# Side-chain changes in a minibinder against a pectinesterase inhibitor domain

The surface covered by this binder was mostly helical, with a hydrophobic patch of tryptophan, isoleucine and alanine lying between a lysine-rich polar stretch and the C-terminal loop. It belonged to a pectinesterase inhibitor domain-containing protein from the olive family, Oleaceae. All structures and effects on binding were computed, not measured.

Target sequence: MVSGAIKWHDAISNAIKVTLSLAEELESKSDSIALSLVNLQPGKKDSIQKTCKESFETVIDMIKEGQTAHAGGDHGTLKTKLSAALDTECVDELSNAVATFPLAKRAKELDTKVSICLAITAQPA

Starting sequence of the 74-residue minibinder: SEAAKNALVDKFAAVLDKAIPLLAKRGGPDADDVLAYKRAKKNFLEDMPNLDEDDLAGVQFITEPAEDYLRKNS

The predicted pose of the binder on its target:
Amino acid sequence: MVSGAIKWHDAISNAIKVTLSLAEELESKSDSIALSLVNLQPGKKDSIQKTCKESFETVIDMIKEGQTAHAGGDHGTLKTKLSAALDTECVDELSNAVATFPLAKRAKELDTKVSICLAITAQPA
Amino acid sequence: SEAAKNALVDKFAAVLDKAIPLLAKRGGPDADDVLAYKRAKKNFLEDMPNLDEDDLAGVQFITEPAEDYLRKNS
């Protein structure tokens, strides 16, 4: 086995691990999203919070399934699950709203990390 | 360093700008690798001020294979 293949497997594993850690951090803060939003009707704030909480939960589930697939050498499933973890609905909602802390920035960072993971797995052999 | 980060970002964008059209010619504009590279480029450039060292390491693992592909197919 060439050392490049080992470096690739480890790079994907590390990227997945860091991405999962961020997703879990964001999910743990998701119950306070509505309180962080300003200049919106309470129903809209609650709707955004629900959308983002569900989005972060989905991202966590998909990344965990992808992590298992990667460990088992199933790169097709890994790609499918990482693609499913690319969910911009929450990012779009937060980027259009004004928040009292940088949740929108952190949600965008999560999406970027998922896209980097996916691109690493897409590289031609 | 900030200068090294900027150099990596510039190289990444330039490499993918050349690789994406070649990959699209090979597998079509909607091939999985084409879409993955387009999305990574878009997100990386949009989020550039906030990229951490893990992101930058990941980008190197995208950029290097794309360069190899260009060398072999250019």
């Amino acid at each position: 086995m060439v050392s490049g293949a080992i470096k690739w497997h480890d790079a994907i594993s590390n990227a997945i691990k860091v991405t999962l850690s961020l997703a879990e951090e964001l999910e743990s803060k998701s119950d306070s999203i509505a309180l962080s939003l300003v200049n919106l009707q309470p129903g809209k704030k609650d709707s955004i919070q629900k959308t983002c909480k569900e989005s972060f939960e989905t991202v966590i589930d998909m990344i965990k399934e992808g992590q298992t697939a990667h460990a088992g050498g199933d790169h097709g499933t890994l790609k499918t699950k990482l693609s499913a973890a690319l969910d911009t609905e929450c990012v779009d909602e937060l980027s259009n709203a004004v928040a009292t802390f940088p949740l929108a920035k952190r949600a965008k960072e999560l999406d970027t990390k998922v896209s980097i993971c996916l691109a690493i797995t897409a590289q031609p052999a | 360093s900030e200068a090294a980060k900027n150099a990596l970002v510039d190289k990444f964008a330039a490499v993918l700008d050349k690789a994406i059209p070649l990959l699209a010619k090979r597998g079509g504009p909607d091939a999985d690798d084409v879409l993955a590279y387009k999305r990574a480029k878009k997100n990386f450039l949009e989020d550039m001020p906030n990229l951490d060292e893990d992101d930058l390491a990941g980008v190197q693992f995208i950029t290097e294979p794309a360069e190899d592909y260009l060398r072999k197919n250019s």

Binder helix 2 ran along the target's C-terminal helix, from K105 to A119, while binder helix 3 covered target W8, I116 and I120. Each mutant was compared with the parent sequence, meaning the best design up to that point.

## A40W

In the A40W mutant, interaction with the target was predicted to be strongly disfavoured. Binder A40, in helix 2, had only grazed target S115 and A119, and with tryptophan the complex could not be modelled reliably. The alanine probably marked a close approach between helices, with no room for an indole ring.

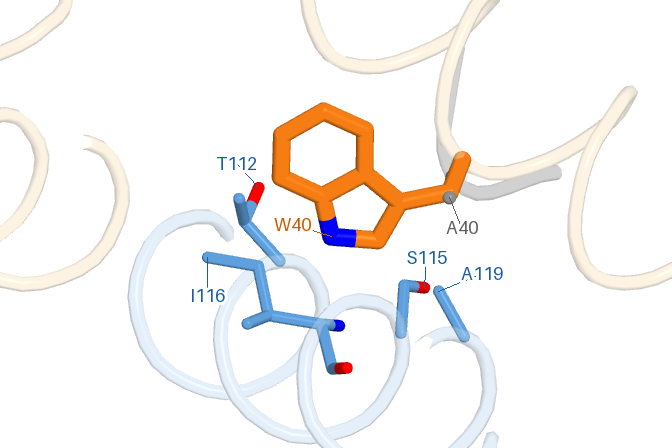
Binder change A40W, with the old side chain in gray, the new one in orange, and target T112, S115, I116 and A119 in blue. Here and below, any dashes link polar atoms that lie close in one sampled model; the discussion ignores those that don't recur across predictions.

## F44Y

F44Y appeared to impair predicted binding severely. Binder F44, in helix 2, had made only marginal contact with target T112 and I116, and the mutant had no dependable binding pose. Tyrosine adds just a hydroxyl group, so the site may have been intolerant of extra length or polarity.

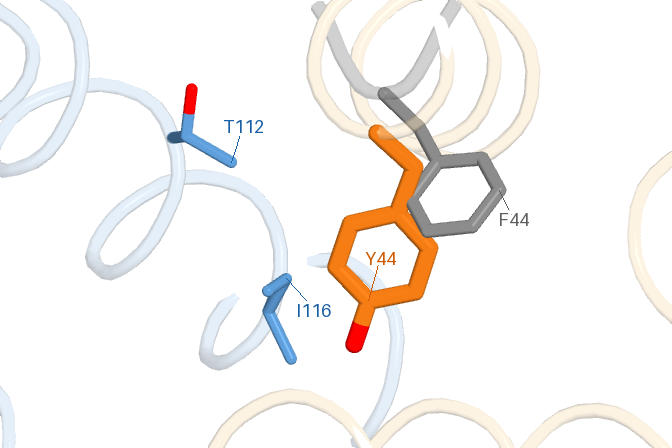
Binder change F44Y beside target T112 and I116.

## I62Y

The I62Y substitution greatly reduced predicted affinity. Binder I62, in helix 3, had nestled against target I116, A119 and I120, whereas the mutant could not be placed with confidence. A compact aliphatic side chain presumably fitted this hydrophobic patch better than a long ring with a polar tip.

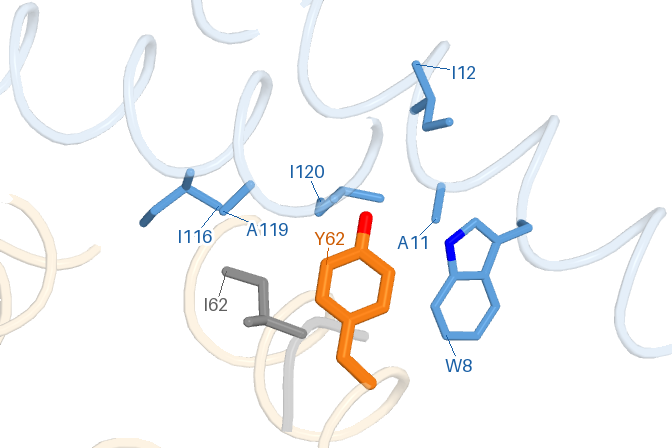
The I62Y mutant laid onto the earlier pose, with target W8, A11, I12, I116, A119 and I120.

## D55E

Modelled target engagement with D55E fell far below that of the parent sequence. Binder D55, in helix 3, had formed a salt bridge with target K113 and rested against I116. Glutamate preserved the charge but yielded no reliable complex, suggesting that the placement of the carboxylate mattered.

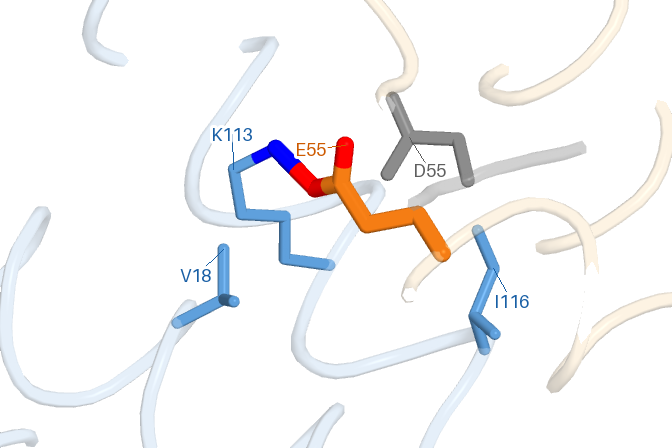
Binder change D55E near target V18, K113 and I116.

## N43D

With N43D, the interaction was expected to be heavily disfavoured. Binder N43, in helix 2, had hydrogen-bonded to target K108, D111 and S115 and touched T112. No convincing pose emerged for aspartate, possibly because it lacked the amide's hydrogen-bond donor and brought negative charge close to target D111.

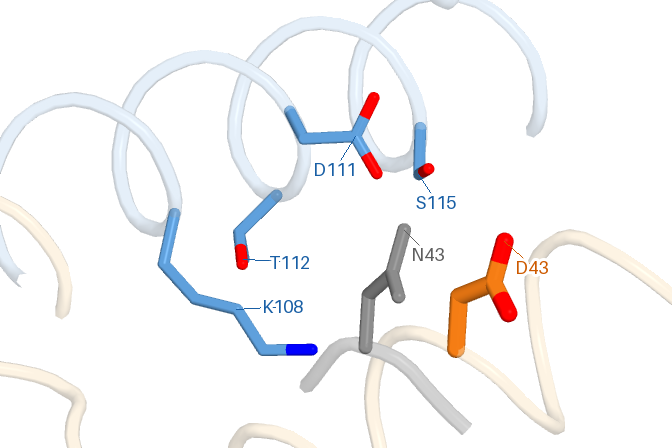
Binder change N43D among target K108, D111, T112 and S115.

## N43R

N43R appeared to weaken modelled binding drastically, again leaving the pose uncertain. Arginine can donate hydrogen bonds, but it was probably too long to replace asparagine, and its charge may have been repelled by target K108. Together, the two mutants suggested a preference for a short, neutral amide.

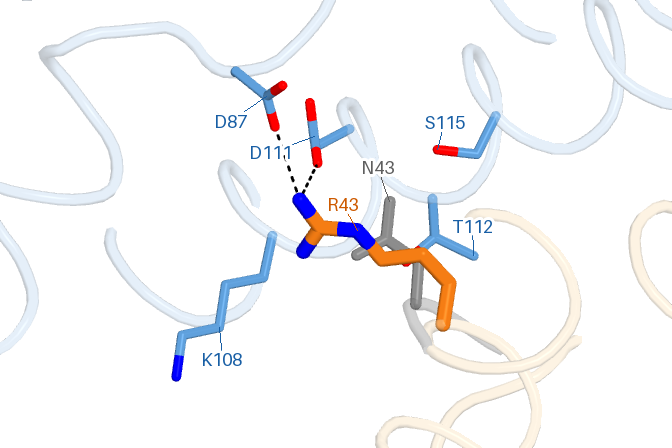
Binder change N43R with target D87, K108, D111, T112 and S115.

## N50H

The N50H substitution sharply lowered computed affinity. Binder N50, at the end of helix 2, had hydrogen-bonded to target K105 and lain against both K105 and E109. The mutant gave no trustworthy complex, perhaps because the bulkier imidazole could not reproduce the amide's geometry.

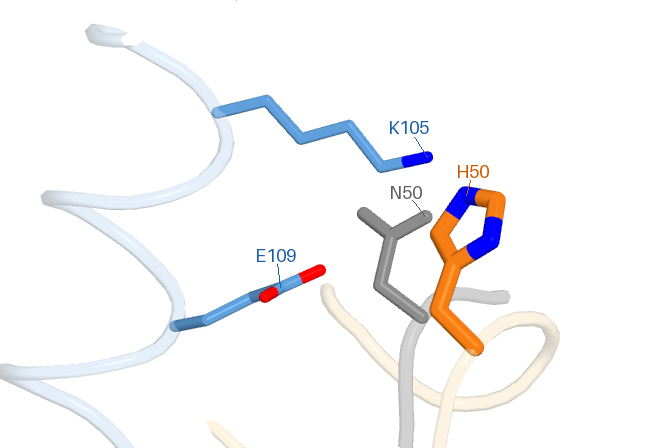
Binder change N50H beside target K105 and E109.

## G27R

Predicted target engagement with G27R was greatly improved over the parent sequence. Binder G27, in helix 1, had made no consistent contact, whereas arginine reached target P124 in the C-terminal loop. Elsewhere, binder D33 gained a salt bridge with target K79, while binder R39 and D47 lost their packing against target S115 and T112, respectively.

Arginine's long aliphatic stem plausibly suited the proline ring, and replacing glycine may also have steadied the helix. G27R was carried forward into the parent sequence.

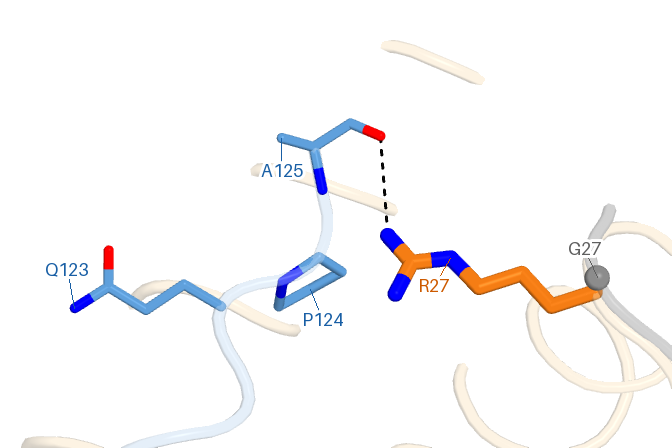
Binder change G27R near target Q123, P124 and A125.

## A36L

In the A36L mutant, the computed interaction was strongly disfavoured. Both alanine and leucine at this helix 2 position touched target L118. Binder R39 gained a salt bridge with target D87 and contact with S115, but the bridge from binder D33 to target K79 disappeared. The larger side chain may have altered how the helix sat, and the change was discarded.

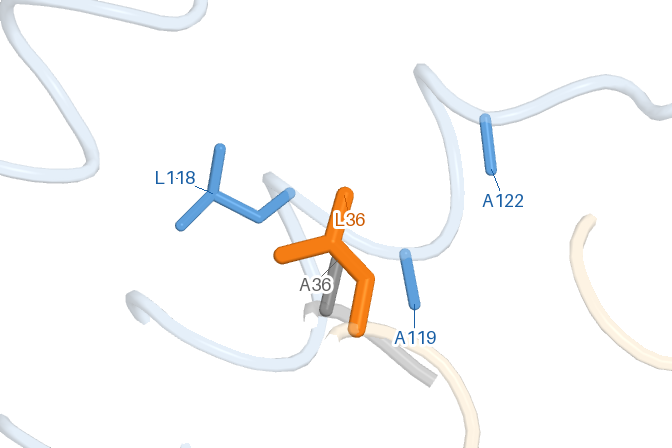
Binder change A36L facing target L118, A119 and A122.

## N50E

N50E appeared to impair predicted binding greatly. In this parent sequence, binder N50 rested against target K105. Glutamate kept that contact and added a salt bridge to the lysine, but it also lay close to target E109. Repulsion between the carboxylates probably outweighed the new ion pair.

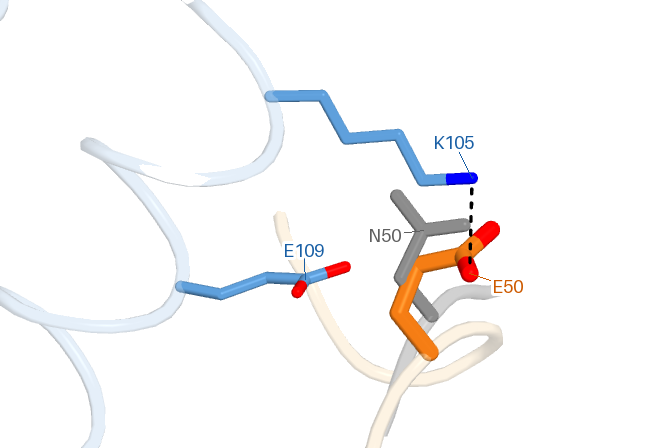
Binder change N50E with target K105 and E109.

## D47L

The D47L substitution caused a large drop in expected affinity. Binder D47, in helix 2, had formed a salt bridge with target K108 and a hydrogen bond with T112. Leucine lay against target K108, E109 and T112 but could make neither bond. Nonpolar contact seemed a poor substitute on so polar a surface.

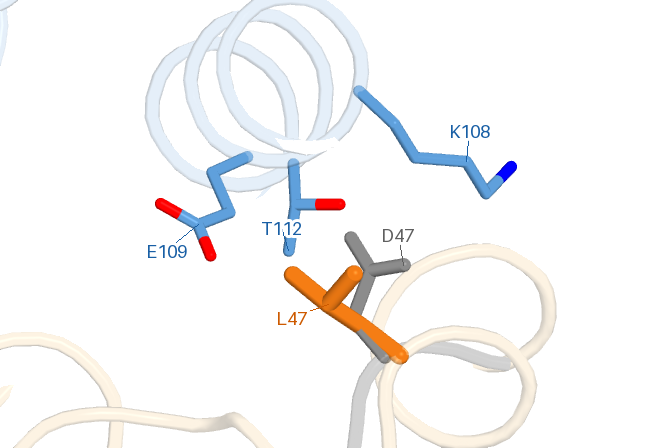
Binder change D47L near target K108, E109 and T112.

## F61R

Modelled engagement with F61R was much reduced relative to the parent sequence. Binder F61, in helix 3, had packed against target K7, W8, A11 and I120, whereas arginine found no lasting partner and the pose shifted. Binder D33 lost its contacts with target K79 and A122, and binder R39 exchanged its salt bridge with target D111 for one with D87. The phenyl ring had probably provided a hydrophobic anchor that a charged side chain could not.

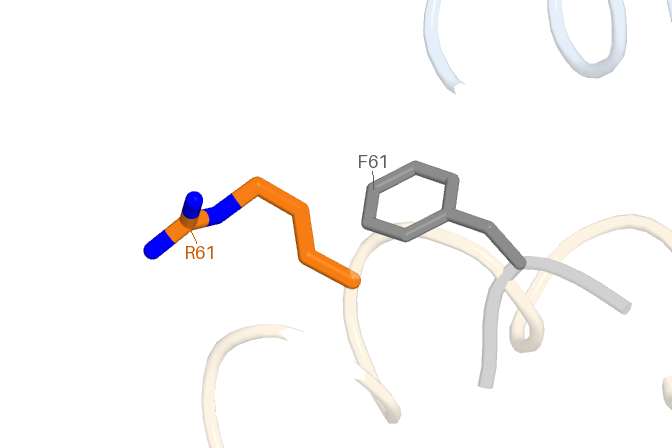
Binder change F61R, with the old binder laid onto the new pose and no target residue close enough to be drawn.

## D55Y

With D55Y, the interaction was predicted to be disfavoured. Tyrosine touched target V18, K113 and I116 and hydrogen-bonded to the K113 backbone, but the salt bridge was gone. Binder D54 lost contact with target V18, although binder R39 and D47 regained packing against target S115 and T112. Taken with D55E, this suggested that the site favoured a side chain both short and negative.

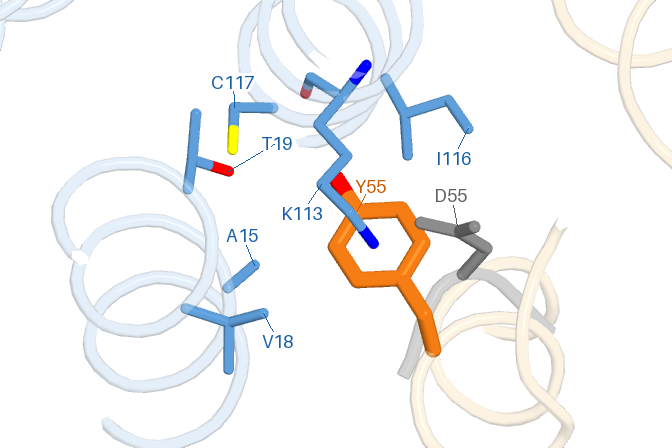
Binder change D55Y among target A15, V18, T19, K113, I116 and C117.

## N50D

N50D appeared to weaken computed binding. Like glutamate, aspartate retained contact with target K105 and formed a salt bridge to it while lying near target E109. Because aspartate closely matches asparagine in size, charge was the likely cause. None of the three replacements had equalled the small, neutral amide.

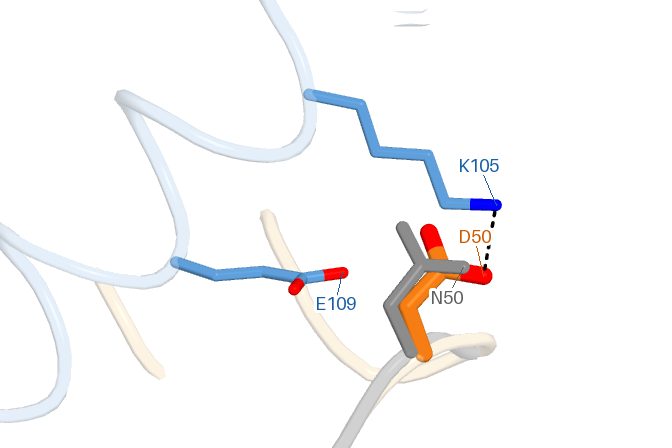
Binder change N50D beside target K105 and E109.

## F44V

The F44V substitution enhanced predicted affinity. Where phenylalanine had only brushed target T112 and I116, valine packed against I116. Binder R39 regained contact with target S115, although binder N43 lost its hydrogen bond to target D111. A smaller nonpolar residue may have let helix 2 settle more snugly, consistent with the poor result for tyrosine. F44V joined G27R in the parent sequence.

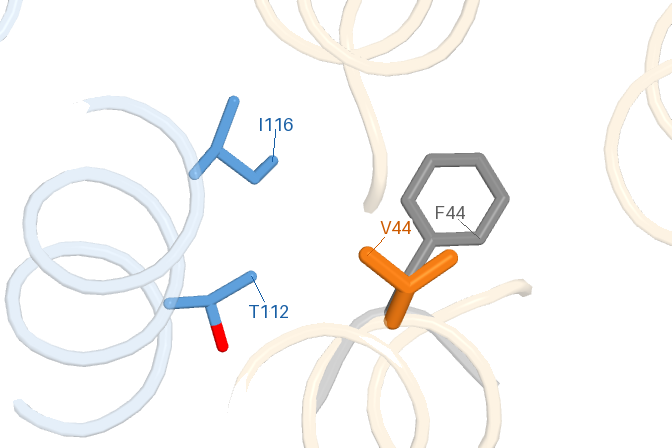
Binder change F44V facing target T112 and I116.

## L23A

Predicted engagement with L23A was comparable to that of the parent sequence. Binder L23, in helix 1, had leaned on target P124, which alanine scarcely reached, and binder N50 lost contact with target E109. The leucine contact seemed dispensable, perhaps because binder R27, Y37 and Y69 also met the proline in the parent sequence. The change was not retained.

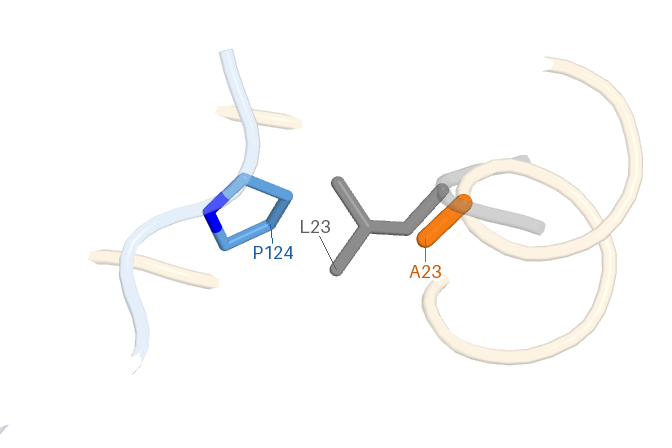
Binder change L23A near target P124.

## G27R/F44V

The best design overall was G27R/F44V. Its interface was modelled with confidence, and its predicted binding was far better than that of the starting design.

Final sequence: SEAAKNALVDKFAAVLDKAIPLLAKRRGPDADDVLAYKRAKKNVLEDMPNLDEDDLAGVQFITEPAEDYLRKNS

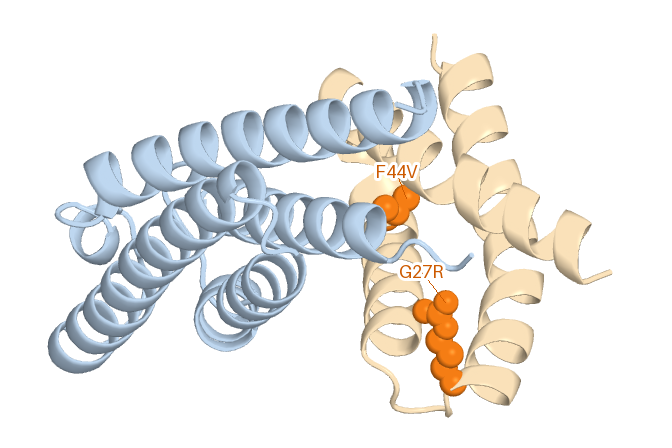
The whole final complex, with the target in pale blue, the binder in pale orange and the G27R/F44V side chains as orange spheres.

## What the target asked of a binder

On the hydrophobic patch, the predictions favoured closely fitted nonpolar side chains: binder F61 against target W8 and I120, binder I62 against target I116, A119 and I120, and a compact valine at binder position 44. They also favoured alanine at binder positions 36 and 40, where helix 2 passed the target's C-terminal helix, and an arginine at position 27 that could reach target P124.

On the polar stretch, the predictions favoured short side chains. Binder D47 and D55 suited target T112 and K113, while the neutral amides of binder N43 and N50 suited sites where target lysines and acidic residues lay side by side. The changes to avoid, by these predictions, were added bulk where the helices met, polar or charged groups on the hydrophobic patch, loss of those aspartates, and negative charge beside target E109 or D111.